Substitutions in a nanobody against a Brevundimonas DUF5666 protein

The target was a DUF5666 domain-containing protein from an unclassified Brevundimonas, and the sequence used may represent a single domain.

Target sequence: MTLRFGPAAFAFGAVAVVATAAAAHHGWSSYDAERTMRPTAQVIESSWGSPHGAIVIAIDGQRWDVVLAPVTRMQTRGLAQADIAVGRTVTVEGYPRRDGTREIRAERIIAGDKTVELR

The site consisted mainly of β-strands and their adjoining loops, and the binder was a 125-residue nanobody.

Starting sequence: QVQLVESGGGVVQPGRSLRLSCAASGSTSSIILMGWYRQAPGKQRELVASIIISDGSTNYADSVKGRFTISRDNSKNTMYLQMNSLKPEDTAVYYCYALALRSATPGYQSLDIYWGQGTQVTVSS

Backbone model:
Amino acid sequence: MTLRFGPAAFAFGAVAVVATAAAAHHGWSSYDAERTMRPTAQVIESSWGSPHGAIVIAIDGQRWDVVLAPVTRMQTRGLAQADIAVGRTVTVEGYPRRDGTREIRAERIIAGDKTVELR
Amino acid sequence: QVQLVESGGGVVQPGRSLRLSCAASGSTSSIILMGWYRQAPGKQRELVASIIISDGSTNYADSVKGRFTISRDNSKNTMYLQMNSLKPEDTAVYYCYALALRSATPGYQSLDIYWGQGTQVTVSS
Repeated sequence: MTLRFGPAAFAFGAVAVVATAAAAHHGWSSYDAERTMRPTAQVIESSWGSPHGAIVIAIDGQRWDVVLAPVTRMQTRGLAQADIAVGRTVTVEGYPRRDGTREIRAERIIAGDKTVELR
Repeated sequence: QVQLVESGGGVVQPGRSLRLSCAASGSTSSIILMGWYRQAPGKQRELVASIIISDGSTNYADSVKGRFTISRDNSKNTMYLQMNSLKPEDTAVYYCYALALRSATPGYQSLDIYWGQGTQVTVSS
């Protein structure tokens, strides 16, 4: 196995993933609230739109989808689009999918000196 | 496309220093962040340090704060990781990586991730 180019295989995979549109989102019950996750990670994809904001973060080099909140709620609570721009480091506190999908539904997000409640 | 080439790895005794380099070439104007991951045997790959190209701001893993310093030579498209006070726990393959802007529209942004080949750092007596 040639580990020196293991990450290089993801370069062509990243191109293919960008074509994917809206994520199918579930109610809070499809997430495991007893397994709170609080990663601090880099934003590699950021969507600021309807029906809710979303980011993708890189945890240990792996993509994790993060479901945020409707833009109106986030703005009212002090989160700006620039706070979750790609390249920013954020901390997300939330719950993973019960089915093991690499997806977090965020209860709150910490960006810079802001903590924004999302629920 | 972006190509990343690391250098500077090796075998050193505990308490010593090493300096890793990562030279970027190709479509480098799209790079917005560079950094280092490491992967020890049997462990997951972890973020070590990163630097934002536009303003030079840095981020470090807690395990390396105060010992490692990431920096960049703007004139050479080269990023460095100065690793001081090395410990056996720092033994890993170190991968340079870069985040390059792929798409930026009013409501959507995405990055491509590029990786170097990795360079071995071994800290042992």

All structures and binding effects described here were inferred by computation, not observed in experiments. Numbering runs sequentially along each chain and follows no antibody scheme.

In the starting model, the binder's CDR3 ran alongside a target strand, making backbone hydrogen bonds to target I44, S46 and W48. Side chains from all three CDRs and the framework gathered around target Q42.

1. The first mutant was N59K, at a CDR2 asparagine that hydrogen-bonded to target T89. Predicted binding was reduced, and the starting design remained the parent sequence. The mutant could not be placed reliably on the target. Lysine may have been too long to reproduce the amide's close polar contact.

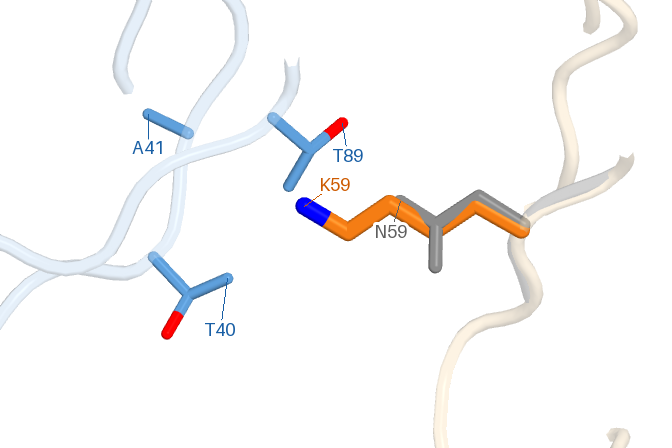
N59K is overlaid on the parent's pose near target T40, A41 and T89, with the old side chain gray, the new one orange and target residues blue. Throughout, dashed lines are the polar contacts of just the one model drawn; a bond that most other predictions lack is treated as absent in the text.

2. I32F enlarged a CDR1 side chain that rested against target V86. Predicted affinity was about the same, and the substitution was not kept. The pose shifted and the phenylalanine lay against target G87 instead, perhaps trading one contact for another of similar value.

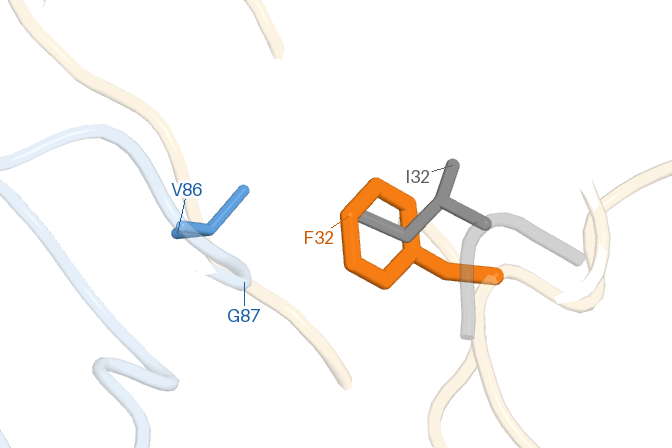
I32F is shown with target V86 and G87.

3. L99N put an amide in place of a CDR3 leucine that only grazed target Q42 and I44. The mutant came out far behind in the prediction. No dependable pose emerged, and such light contacts hardly explained the size of the loss. The leucine may have supported CDR3 or sheltered the nonpolar surface of target I44.

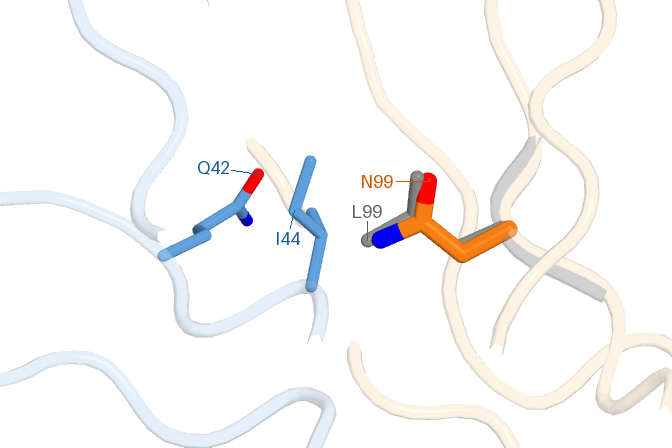
L99N is overlaid on the parent's pose beside target Q42 and I44.

4. In CDR2, S50R replaced a serine that hydrogen-bonded to target Q42. Predicted affinity was much lower. The binding arrangement became uncertain, plausibly because a long, charged arginine did not fit among the binder side chains surrounding that glutamine.

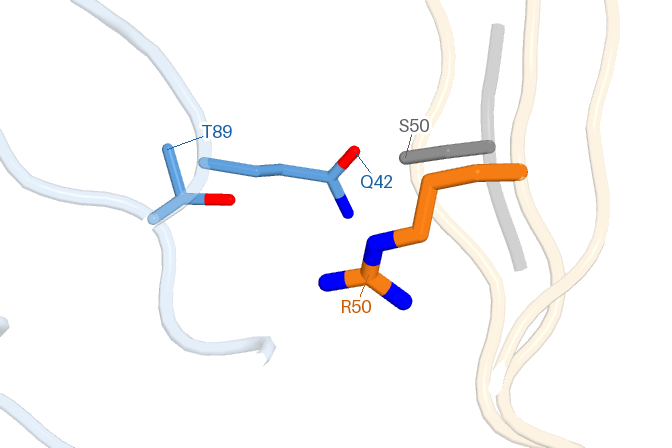
S50R is shown with target Q42 and T89.

5. I52S changed a CDR2 isoleucine that had no consistent contact with the target. Predicted binding was improved, and this mutant became the parent sequence. The pose shifted, but the serine made no consistent contact either, so direct interactions did not explain the gain. A smaller, polar residue may have let CDR2 settle differently.

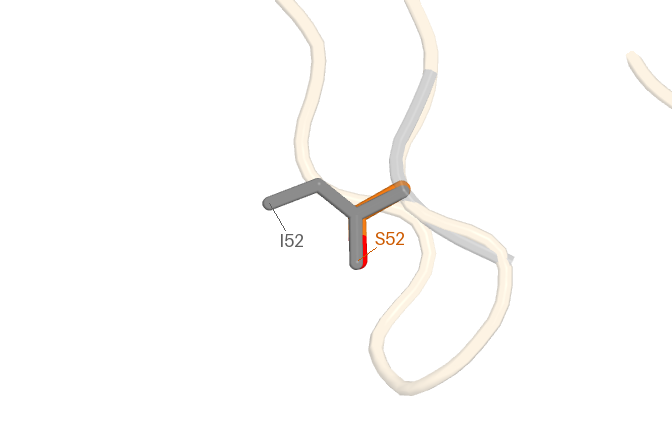
I52S is shown with the earlier binder overlaid on the new pose and no target residue near enough to draw.

6. I32F was tried again, now with I52S present and the isoleucine still against target V86. This time it came out behind in the prediction. The phenylalanine also touched target V86, leaving no obvious cause in the contacts. In neither background did the larger ring offer a predicted advantage.

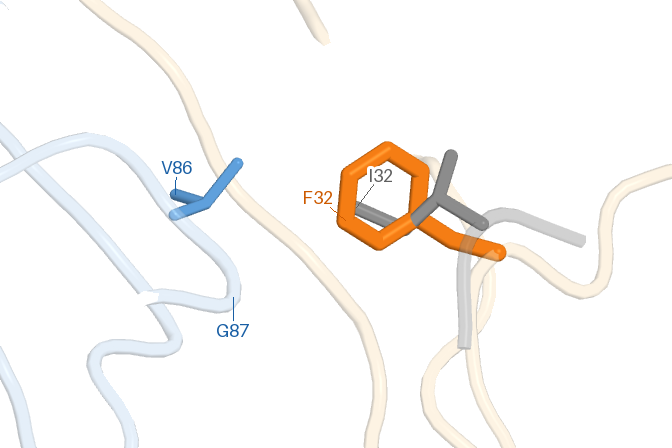
I32F in the I52S background is shown with target V86 and G87.

7. Y108H altered a CDR3 tyrosine that hydrogen-bonded to target E45 and lay against target S47. The result was lower predicted affinity. In a shifted pose, the histidine hydrogen-bonded to target S47 instead, while binder L99 gained contact with target Q42 and binder Q109 lost contact with target A85. The shorter ring probably could not reach the glutamate as the tyrosine had.

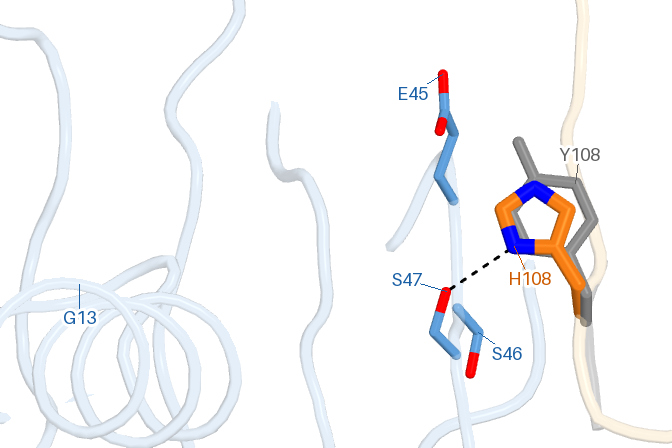
Y108H is shown with target G13, E45, S46 and S47.

8. At the end of CDR3, Y114I replaced a tyrosine that brushed target T2 and R4. Predicted binding was essentially unchanged, and the parent sequence was retained. The isoleucine had no persistent target contact, suggesting that those peripheral touches had contributed little.

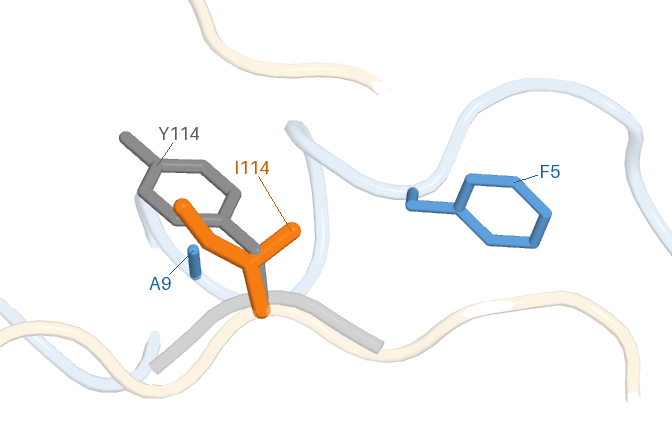
Y114I is shown near target F5 and A9, with the earlier binder overlaid on the new pose.

9. L111Y changed a CDR3 leucine that paired its backbone with target I44 and nestled against target I44 and V86. Predicted binding was sharply reduced. The model found no convincing placement for the mutant. A bulky ring here could have pushed the paired backbones apart.

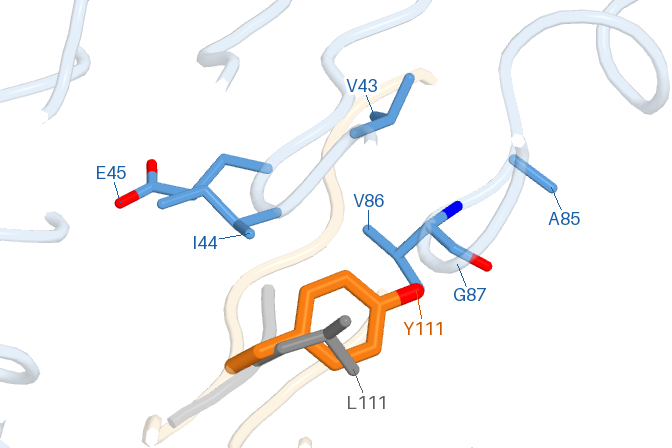
L111Y is overlaid on the parent's pose beside target V43 to E45 and A85 to G87.

10. G107P substituted the CDR3 glycine whose backbone hydrogen-bonded to that of target W48. In the prediction it came out far behind the parent sequence, and its pose was unresolved. Proline lacks a backbone NH and restricts the chain's angles, and either property could have disrupted the pairing.

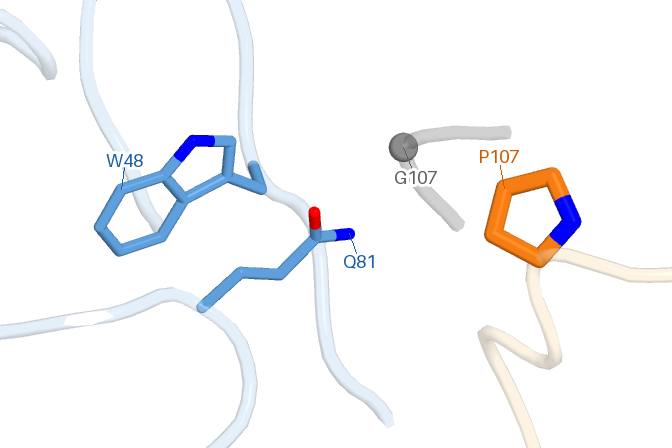
G107P is overlaid on the parent's pose near target W48 and Q81.

11. L33Q introduced a polar side chain in CDR1, where leucine lightly touched target Q42 and G87. Predicted affinity was lower. The glutamine formed a hydrogen bond to target Q42, but the pose moved and binder I32 lost its contact with target V86. The new bond apparently did not repay the lost nonpolar packing.

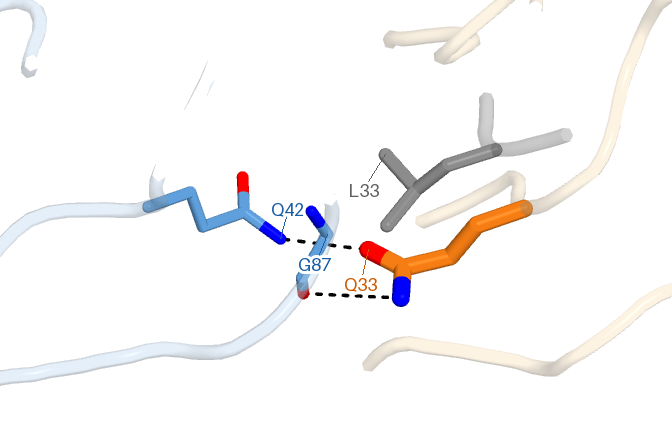
L33Q is shown with target Q42 and G87.

12. Y108Q exchanged the tyrosine contacting target E45 and S47 for a flexible amide. Predicted binding was greatly reduced, and no trustworthy pose was obtained. Glutamine can form hydrogen bonds yet fared worse than histidine, which suggested that a flat ring mattered here too.

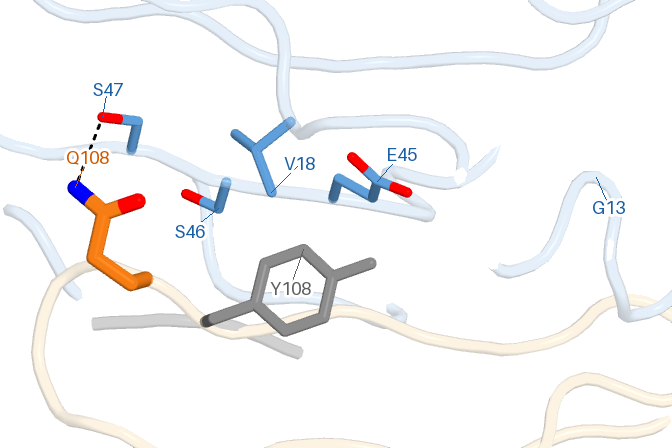
Y108Q is shown with target G13, V18 and E45 to S47.

13. Y108T put a short, branched residue in place of the same tyrosine, with its bond to target E45 and packing against target S47. This mutant came out far behind in the prediction. Its contacts could not be assigned with confidence. A hydroxyl seemed insufficient without the reach and surface of the aromatic ring.

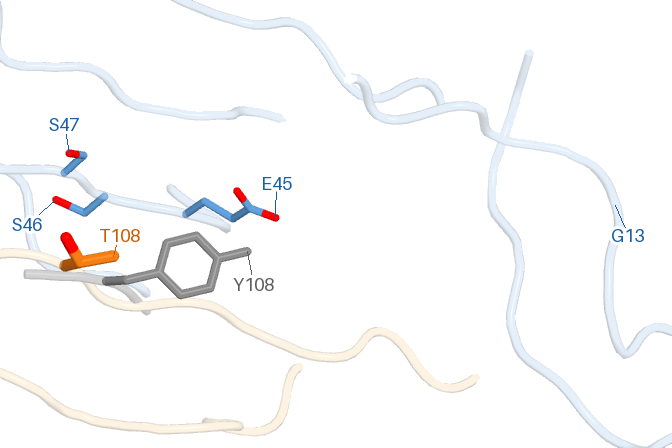
Y108T is shown with target G13 and E45 to S47.

14. L111A shortened the leucine that touched target I44 and V86 and shared backbone hydrogen bonding with the former. Predicted affinity was higher, and the substitution joined I52S in the parent sequence. Alanine kept the backbone bond but gave up the side-chain packing. As the pose shifted, binder L33 settled against target G87 and framework R45 gained a backbone hydrogen bond to target D60, although binder R102 approached the like-charged target R63. Together with L111Y, this suggested that less bulk here allowed a better overall fit.

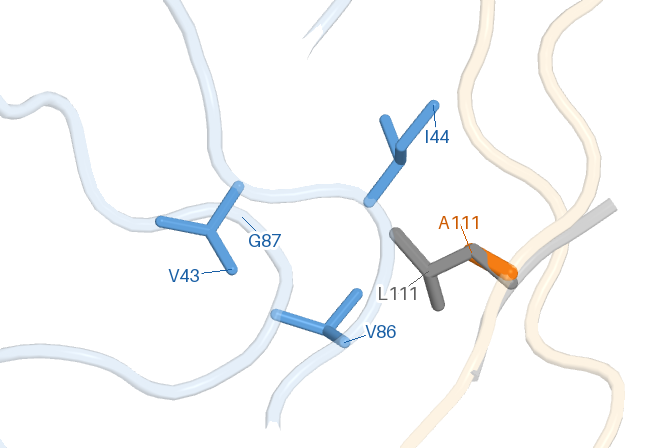
L111A is shown with target V43, I44, V86 and G87.

15. A104Y added a ring at a CDR3 position with no stable target contact. Predicted binding stayed about level, so the substitution was not carried forward. The tyrosine found no lasting partner, probably because it lay outside the interface. Binder Y97 lost its hydrogen bond to target Q42 without evident net cost.

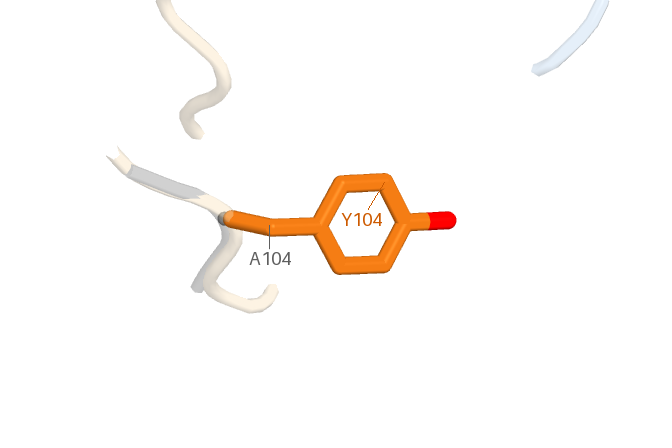
A104Y is shown with no target residue near enough to draw.

16. S50E placed an acid at the serine that hydrogen-bonded to target Q42. The mutant came out behind in the prediction. The glutamate hydrogen-bonded to target Q42 and T89, and binder Y37 gained a bond to target Q42. However, binder L33, R45 and N59 lost their respective contacts with target G87, D60 and T89. Since arginine had also lowered predicted affinity, the position seemed to suit a small, neutral residue over a long one of either charge.

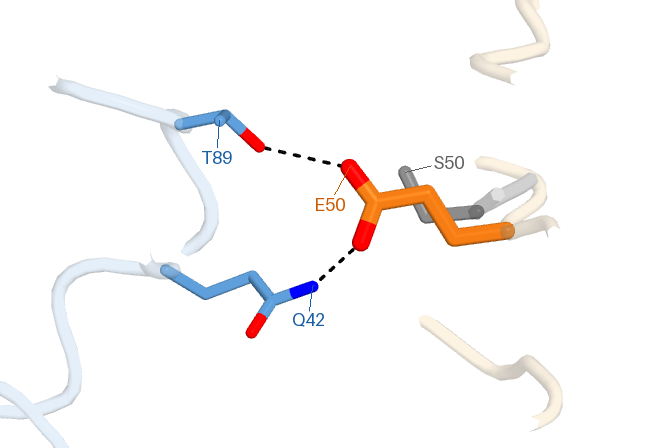
S50E is shown with target Q42 and T89.

The best design was I52S+L111A. It came out far ahead of the starting nanobody in the prediction, and its interface was modelled with moderate confidence.

Final sequence: QVQLVESGGGVVQPGRSLRLSCAASGSTSSIILMGWYRQAPGKQRELVASISISDGSTNYADSVKGRFTISRDNSKNTMYLQMNSLKPEDTAVYYCYALALRSATPGYQSADIYWGQGTQVTVSS

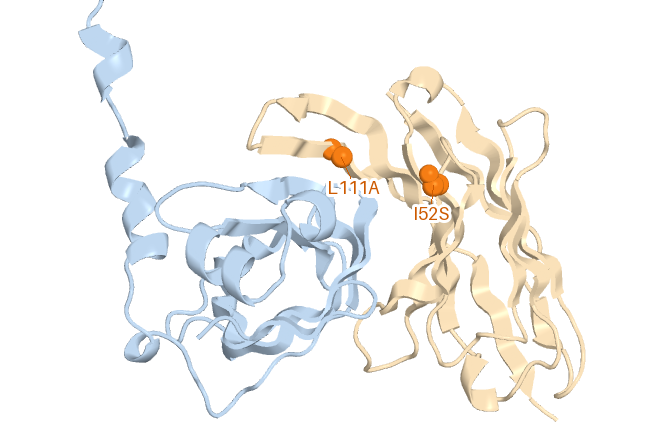
The final complex is shown with the target pale blue, the binder pale orange and the side chains of I52S+L111A as orange spheres.

Overall, the predictions favored a binder whose CDR3 paired with the target backbone, through binder G107, Q109 and A111 opposite target W48, S46 and I44. Along this stretch they preferred glycine to proline at 107, tyrosine at 108 to span target E45 and S47, and a small side chain at 111. Nonpolar binder L99 and I113 covered target I44, though I113, like Q109, was never varied.

Around target Q42, G87 and T89, the favored binder residues were a nonpolar L33, a small, neutral S50 and a short, polar N59, with serine preferred at the noncontacting position 52. The changes to avoid, on these predictions, were bulk at binder positions 111 and possibly 32, long charged residues at 50 or 59, amides at 33 or 99, proline at 107 and loss of the tyrosine at 108. New hydrogen bonds did not raise predicted affinity in the mutants that also lost packing elsewhere in the interface.